# Side-chain replacements in a minibinder against a Streptomyces HNH protein

The target is an HNH endonuclease signature motif containing protein from Streptomyces.

Target sequence: MPLLNRLLARTSKVGLPPADRPDLSLCWLWQGATDRNGYGVFHHRQPGTNFAHRLMYEALVGPIPQGLVIDHLCRVPACCNPDHLEPVTHAENVRRGRGVEVSRRLAAARTHCPNGHLYEDGSFRINERGPKKGRRRCLVCSRALNRKYRAAHQQDGDQ

Starting binder sequence: MLKLLELYAESISNFSELLLSGKFKNNGNVVDQQEKALKRLPKFVSKKERKKLKKLFKKLRKKGKLSEKEIKKMIKIEEKIIKKIEKEIKKRQ

Backbone model:
Amino acid sequence: MPLLNRLLARTSKVGLPPADRPDLSLCWLWQGATDRNGYGVFHHRQPGTNFAHRLMYEALVGPIPQGLVIDHLCRVPACCNPDHLEPVTHAENVRRGRGVEVSRRLAAARTHCPNGHLYEDGSFRINERGPKKGRRRCLVCSRALNRKYRAAHQQDGDQ
Amino acid sequence: MLKLLELYAESISNFSELLLSGKFKNNGNVVDQQEKALKRLPKFVSKKERKKLKKLFKKLRKKGKLSEKEIKKMIKIEEKIIKKIEKEIKKRQ
């Protein structure tokens, strides 16, 4: 009746990792109850956490240092795969949530667009709105797309 | 790409075994992840195969289980998809 065996019995290796993490293995999806945020909950009689991912991490890896939170690298709250779980400080967890801004800054530092066009005078514009605000838009790609669109819709009036 | 296809083949095989074992407990997350995985498959997986799986997932979500006949139908579709994945892997070696 070890806790680990009870955790494994309620867990299945059936989740594909997210597309932006092709380095990860299958997610181990919790089949038991979940809270309203999607975290697996395992009601057991021992003291400590009832979060399935914390219990699985402690059983397979080791104790989680006091005060640390678990970051799900796969971003699947019901995942209990310890290779997808990293104990981090609260400050580091907040910093990782700011990774979208860092990714935007790194994209701005690139010399070429994803299609290999050099960013130089007149070849890009800065997005002014939306989720991509502050990122460069390659005008070479945009002009090519617009030519293809106009050719496909000759004499087509704007709606 | 090849790693994603190998992972998917493992995932759907594990899912079918879970259903056959009778140990599946429907909390929504497994079916949700299987539906998401289906959307990520390359176009060599046909619309017909996707449609059949979507219908089975809808029933599983609604009823919490599939009959043995329905599980066997899912496995047959799964075997076709795995064969296509194996062919794609061979083509890239």

All structures and effects on binding described here are computational predictions, not measurements.

## Trial 1: K36L

Introduced into the starting binder, our first baseline, K36L is predicted to be neutral for binding. Lys36, in helix 2, has no stable contact with the target, whereas leucine reaches target Leu16. However, binder Leu4 leaves that same residue and binder Lys3 loses its hydrogen bonds, so gains and losses may cancel. The baseline stays.

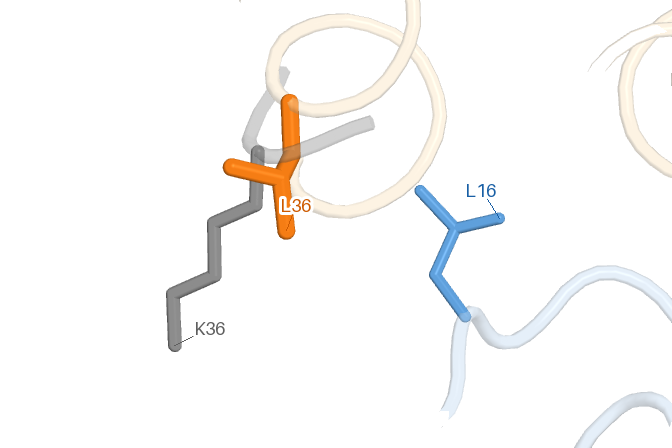
K36L beside target Leu16, with the old side chain gray, the new one orange and target residues blue. The close-ups each come from a single predicted structure, whose polar contacts are dashed; the text counts only contacts that most of the models share.

## Trial 2: L7E

The L7E variant is predicted to bind far less strongly than the baseline. Leu7, in helix 1, rests against target Pro17 and Leu26, and with glutamate there the binder cannot be placed reliably. A charged carboxylate is probably a poor partner for these nonpolar side chains.

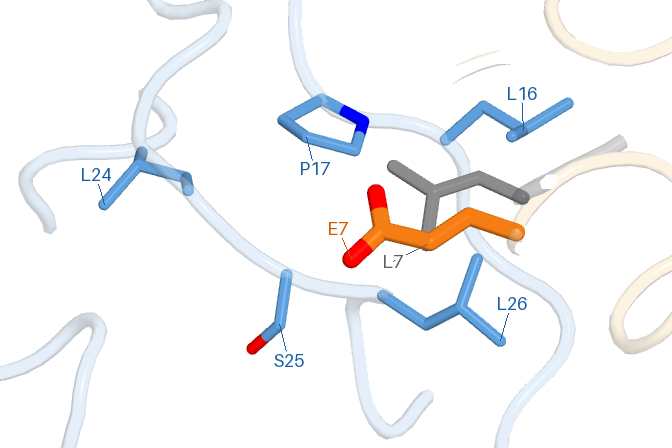
L7E with target Leu16, Pro17 and Leu26.

## Trial 3: L7I

With L7I, predicted binding goes down. Isoleucine is as hydrophobic as leucine, yet the binding arrangement again becomes uncertain. Its branch lies closer to the backbone, which suggests that fitting against target Pro17 and Leu26 depends on shape as well as hydrophobicity.

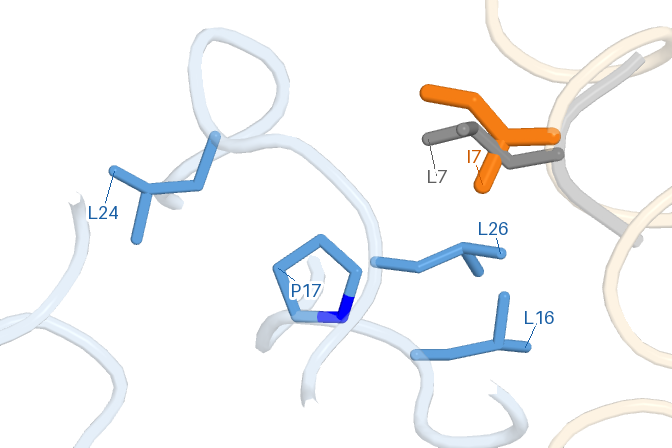
L7I near target Pro17, Leu24 and Leu26.

## Trial 4: N29I

The N29I variant seems, in the model, to bind much more strongly than the baseline. Asn29, in helix 2, hydrogen-bonds to the backbone of target Trp30 and touches Ala78. Isoleucine gives up the bond but lies against both Leu29 and Ala78 of the target. Covering this nonpolar patch is apparently worth more than the polar contact. N29I becomes the baseline.

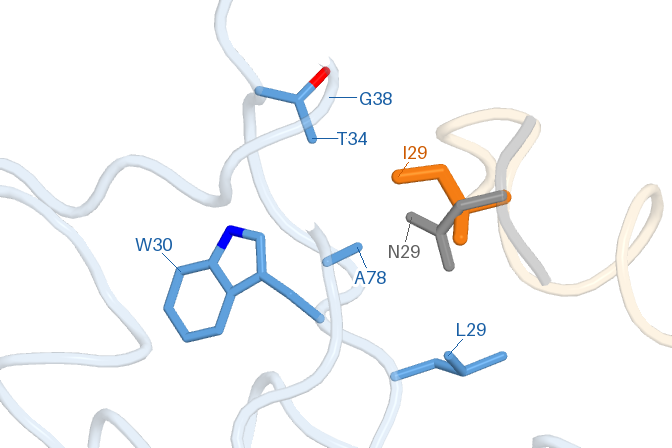
N29I with target Leu29, Trp30 and Ala78.

## Trial 5: A37L

In this binder, A37L is a large predicted setback. Alanine and leucine at this helix 2 position both touch target Leu16. New contacts form around target Gly15 and Leu16, but binder Leu4 loses Leu16, and binder Leu18 and Lys23 lose target Gln31. The extra bulk may shift the binder on its site.

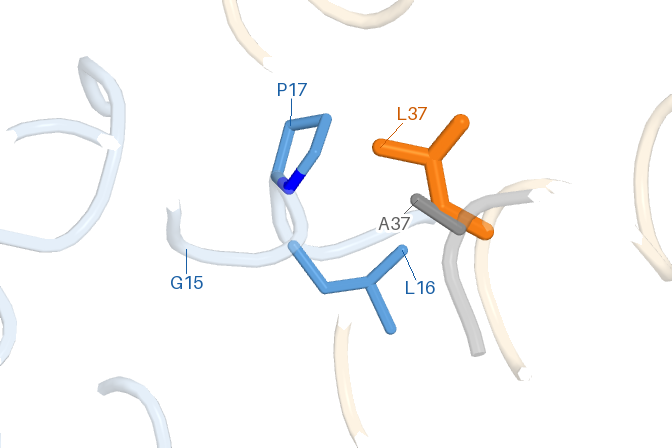
A37L beside target Gly15, Leu16 and Pro17.

## Trial 6: L7F

Assessed for binding, the L7F variant is predicted to be far weaker than the baseline. The leucine contacts with target Pro17 and Leu26 give way to an uncertain placement of the binder. Since a charged, a differently branched and an aromatic side chain all fare worse, this spot appears to suit leucine's particular shape.

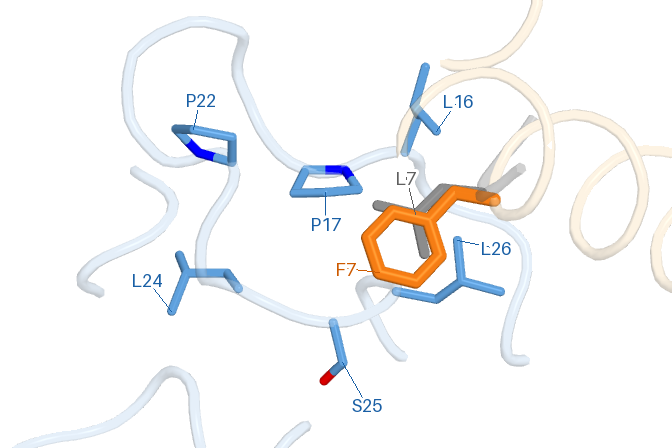
L7F among target Pro17, Pro22 and Leu26.

## Trial 7: I29T/Q33V

What I29T/Q33V does to predicted binding is lower it. Thr29 keeps isoleucine's partners, target Leu29 and Ala78, while Val33 keeps glutamine's contact with Leu29 and adds target Gly15. Binder Lys23 loses its backbone hydrogen bond to target Gln31. The smaller, more polar threonine may cover the patch less well, but the two replacements cannot be judged separately.

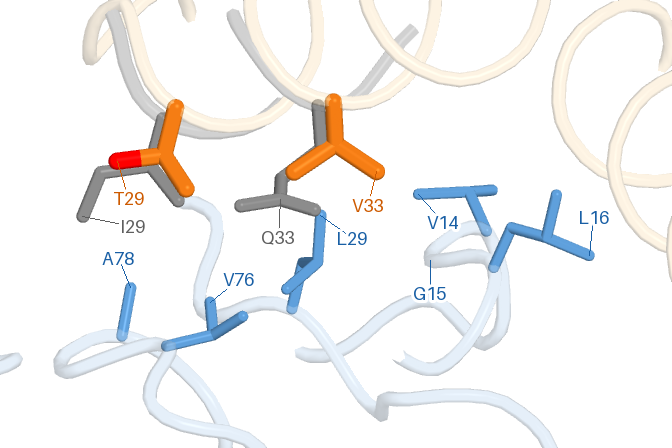
I29T/Q33V near target Gly15, Leu29 and Ala78, with the old binder laid onto the new pose.

## Trial 8: K3I

It appears that the K3I variant binds far less strongly than the baseline in the prediction. Lys3, near the start of helix 1, only grazes target Pro22, yet isoleucine leaves the complex poorly defined. So light a contact does not explain the loss, though in the starting design the lysine does hydrogen-bond to target backbone, which an isoleucine side chain cannot do.

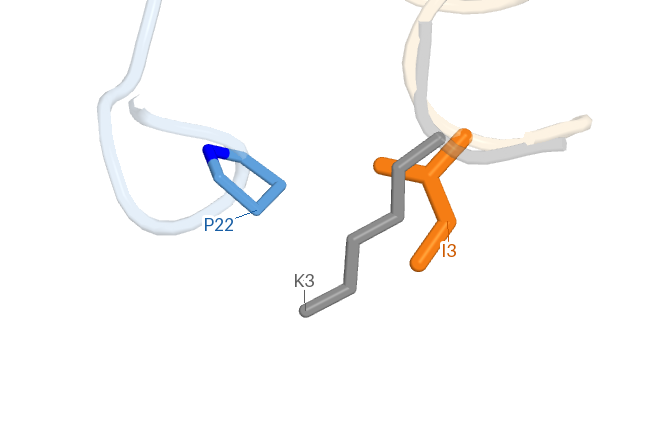
K3I beside target Pro22, with the variant laid onto the earlier design's pose.

## Trial 9: N14S

Introduced into helix 1, N14S is a major setback for computed binding. Asn14 hydrogen-bonds to the backbone of target Lys13, and with serine no dependable arrangement emerges. Serine is also polar, but it may be too short to bridge the gap.

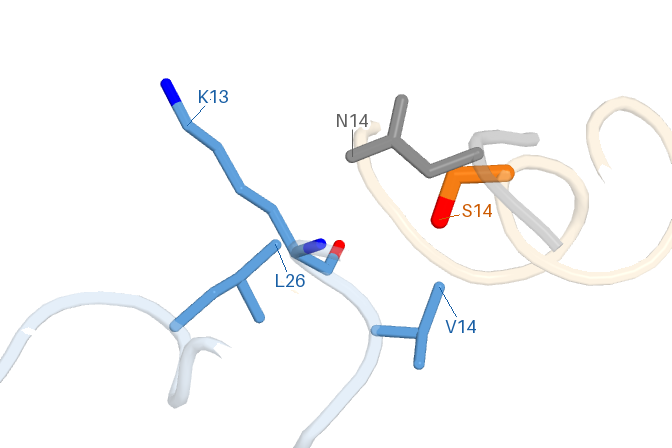
N14S with target Lys13, Val14 and Leu26, the variant laid onto the earlier design's pose.

## Trial 10: Q33H/K36L

The Q33H/K36L variant is expected to bind more strongly than the baseline. Gln33 touches target Leu29, while the histidine ring reaches both Leu29 and Val76. The backbone of binder Lys25 also gains a hydrogen bond to target Gln31. Position 36 makes no lasting contact before or after, and K36L was neutral earlier, so histidine is the likelier contributor, although it is not tested alone. Both replacements join N29I in the baseline.

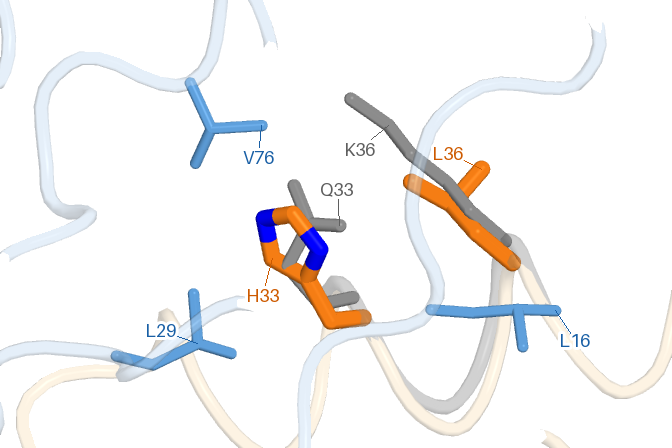
Q33H/K36L with target Leu16, Leu29 and Val76.

## Trial 11: S11N

With S11N, computed binding falls. Ser11, in helix 1, hydrogen-bonds to the backbone of target Val14 and nestles against Val14 and Leu26. Asparagine keeps Leu26 but bonds to target Gly15 instead, and binder Lys3, Leu4 and Asn27 each lose an interaction. The larger side chain may nudge the helix out of place.

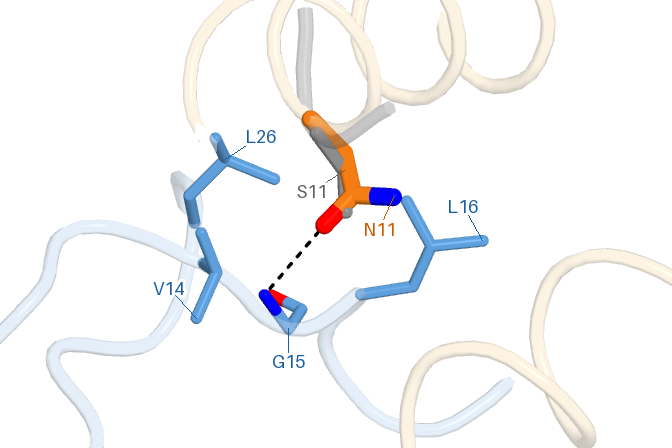
S11N beside target Val14, Gly15 and Leu26.

## Trial 12: S11N/L18K

The S11N/L18K variant seems, by prediction, to bind much less strongly than the baseline. Ser11 normally meets target Val14 and Leu26, and Leu18, also in helix 1, meets target Ser12 and Gln31. The variant has no trustworthy position on the target. The drop exceeds that of S11N alone, which points to an added cost from the lysine.

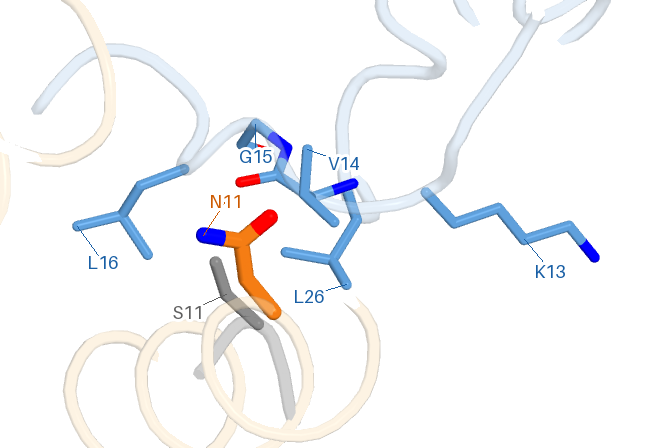
S11N near target Val14, Gly15 and Leu26, with the variant laid onto the earlier design's pose.

## Trial 13: L18F/A37G

Introduced together, L18F/A37G are a large predicted setback. Phe18 keeps leucine's contact with target Ser12 but loses Gln31, while Gly37, like alanine, only brushes target Leu16. Binder His33 gains contacts with target Gly15 and Leu16, as binder Lys3, Leu4 and Lys25 lose theirs. The ring may fit poorly, or glycine may loosen helix 2; the pair does not tell us which.

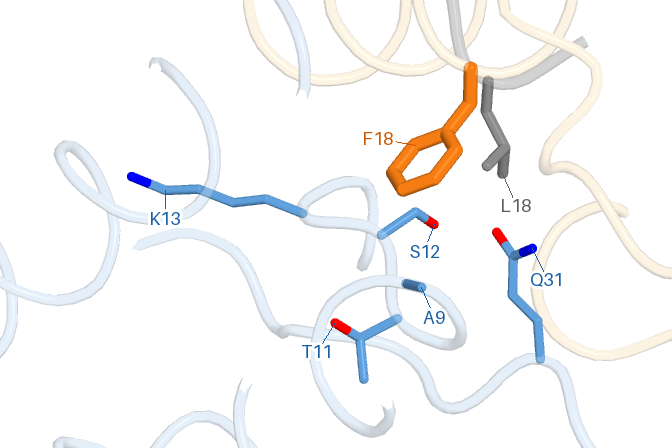
L18F near target Ser12, Lys13 and Gln31, with the old binder laid onto the new pose.

## Trial 14: L18K

Assessed alone, L18K gives far weaker predicted binding than the baseline. The complex is again unresolved, so this replacement suffices for a loss like that in trial 12. Target Ser12 and Gln31 are polar, but leucine can lie against their carbon atoms, and a flexible, charged lysine probably does so less well.

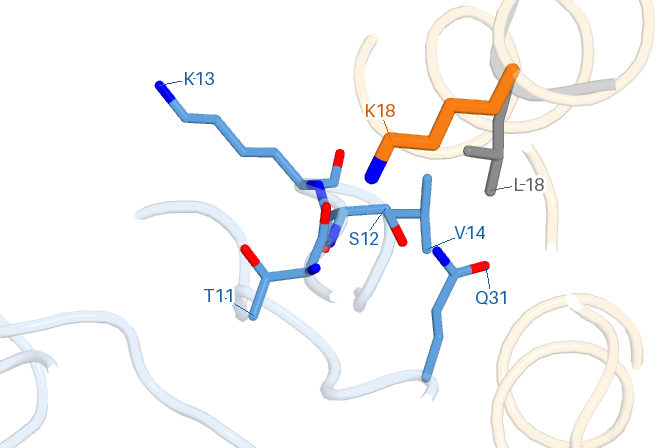
L18K near target Ser12 and Gln31, with the variant laid onto the earlier design's pose.

## Trial 15: N27L

With N27L, modelled binding drops sharply. Asn27, in the loop between helices 1 and 2, hydrogen-bonds to the backbone of target Trp30, Gln31 and Gly32. Leucine's side chain cannot make such bonds and finds no stable partner. Binder Asn26 picks up target Gly32, but binder Ile29 loses target Ala78. The Asn27 amide probably anchors this loop.

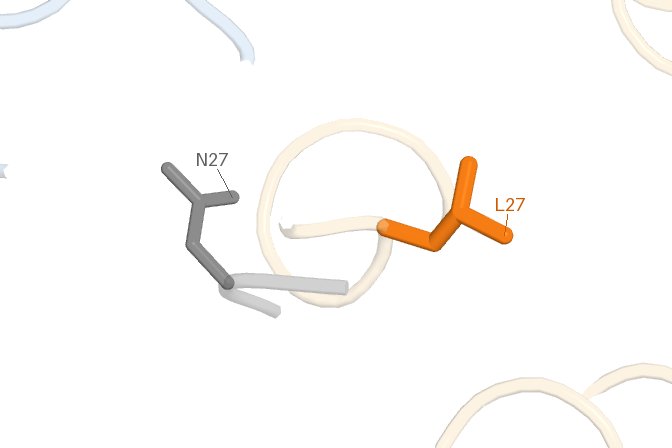
N27L, with the old binder laid onto the new pose and no target residue close enough to draw.

## Trial 16: Q34F

It seems from the model that the Q34F variant binds far less strongly than the baseline. Gln34, in helix 2, hydrogen-bonds to the backbone of target Val14, whereas phenylalanine merely leans on that residue. Binder Leu4 and Lys25 also lose contacts. Unlike at position 29, nonpolar contact appears not to repay the lost bond.

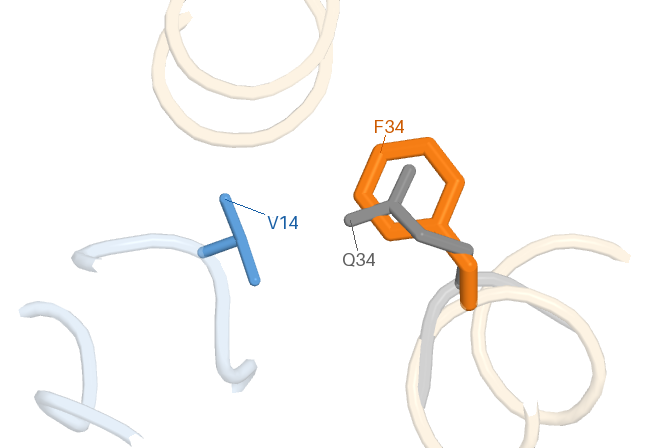
Q34F beside target Val14, with the old binder laid onto the new pose.

## Trial 17: S11N/K54L

In this binder, S11N/K54L is predicted to be roughly neutral. Asn11 again trades target Val14 for Gly15, and binder Lys3, Leu4 and Gln34 lose contacts. Position 54, in helix 3, has no persistent target contact as lysine or leucine. K54L seems to offset the cost of S11N, but the contacts do not show how. Neither replacement is kept.

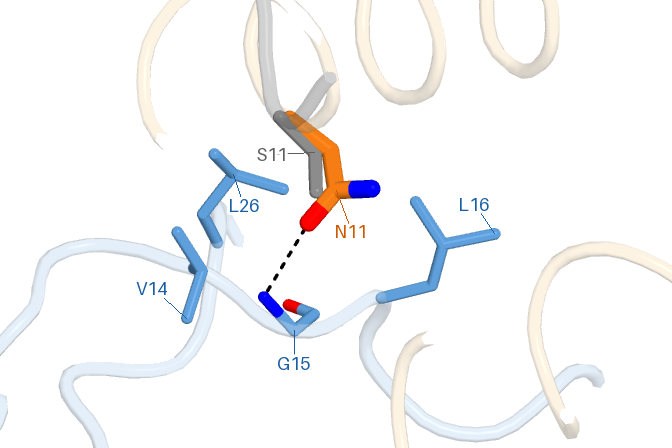
S11N with target Val14, Gly15 and Leu26.

## Trial 18: H33M

The H33M variant is computed to bind much less strongly than the baseline. Methionine touches target Leu29 and Val76 just as histidine does, but binder Lys3, Leu4 and Leu18 lose contacts elsewhere. Reaching the same neighbors is evidently not enough; the rigid ring may hold the binder in place better than a flexible chain.

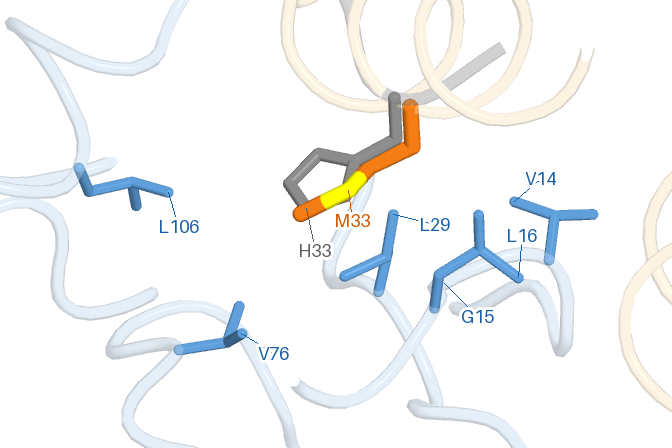
H33M near target Leu29 and Val76, with the old binder laid onto the new pose.

## What the target wants from a binder

The best design is N29I/Q33H/K36L. Its interface is modelled with confidence, and its predicted binding is far stronger than that of the starting design.

Final binder sequence: MLKLLELYAESISNFSELLLSGKFKNNGIVVDHQELALKRLPKFVSKKERKKLKKLFKKLRKKGKLSEKEIKKMIKIEEKIIKKIEKEIKKRQ

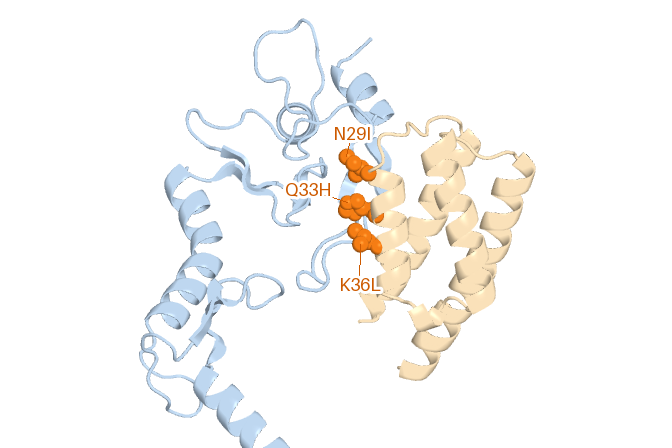
The final complex, with the target pale blue, the binder pale orange and side chains that differ from the start as orange spheres.

The predictions favor closely fitted side chains on the target's nonpolar patches. On the binder, that means isoleucine at 29 against target Leu29 and Ala78, leucine at 7 against target Pro17 and Leu26, and probably histidine at 33 against target Leu29 and Val76. Binder position 18 also favors leucine, beside target Ser12 and Gln31.

Where the binder meets exposed target backbone, the predictions mostly favor polar side chains of the right length. These are binder Asn14 for target Lys13, binder Asn27 for target Trp30 through Gly32, binder Gln34 and, less firmly, Ser11 for target Val14, and binder Lys3 for target Asp23. Binder position 36 accepts lysine or leucine.

The predictions argue against charge at binder positions 7 and 18, extra bulk at 7 and 37, methionine at 33, a shorter side chain at 14, and hydrophobic replacements at 3, 27 and 34. Of the hydrogen-bonding side chains exchanged for nonpolar ones, only Asn29 gives way with a predicted gain, probably because a nonpolar patch lies within its reach.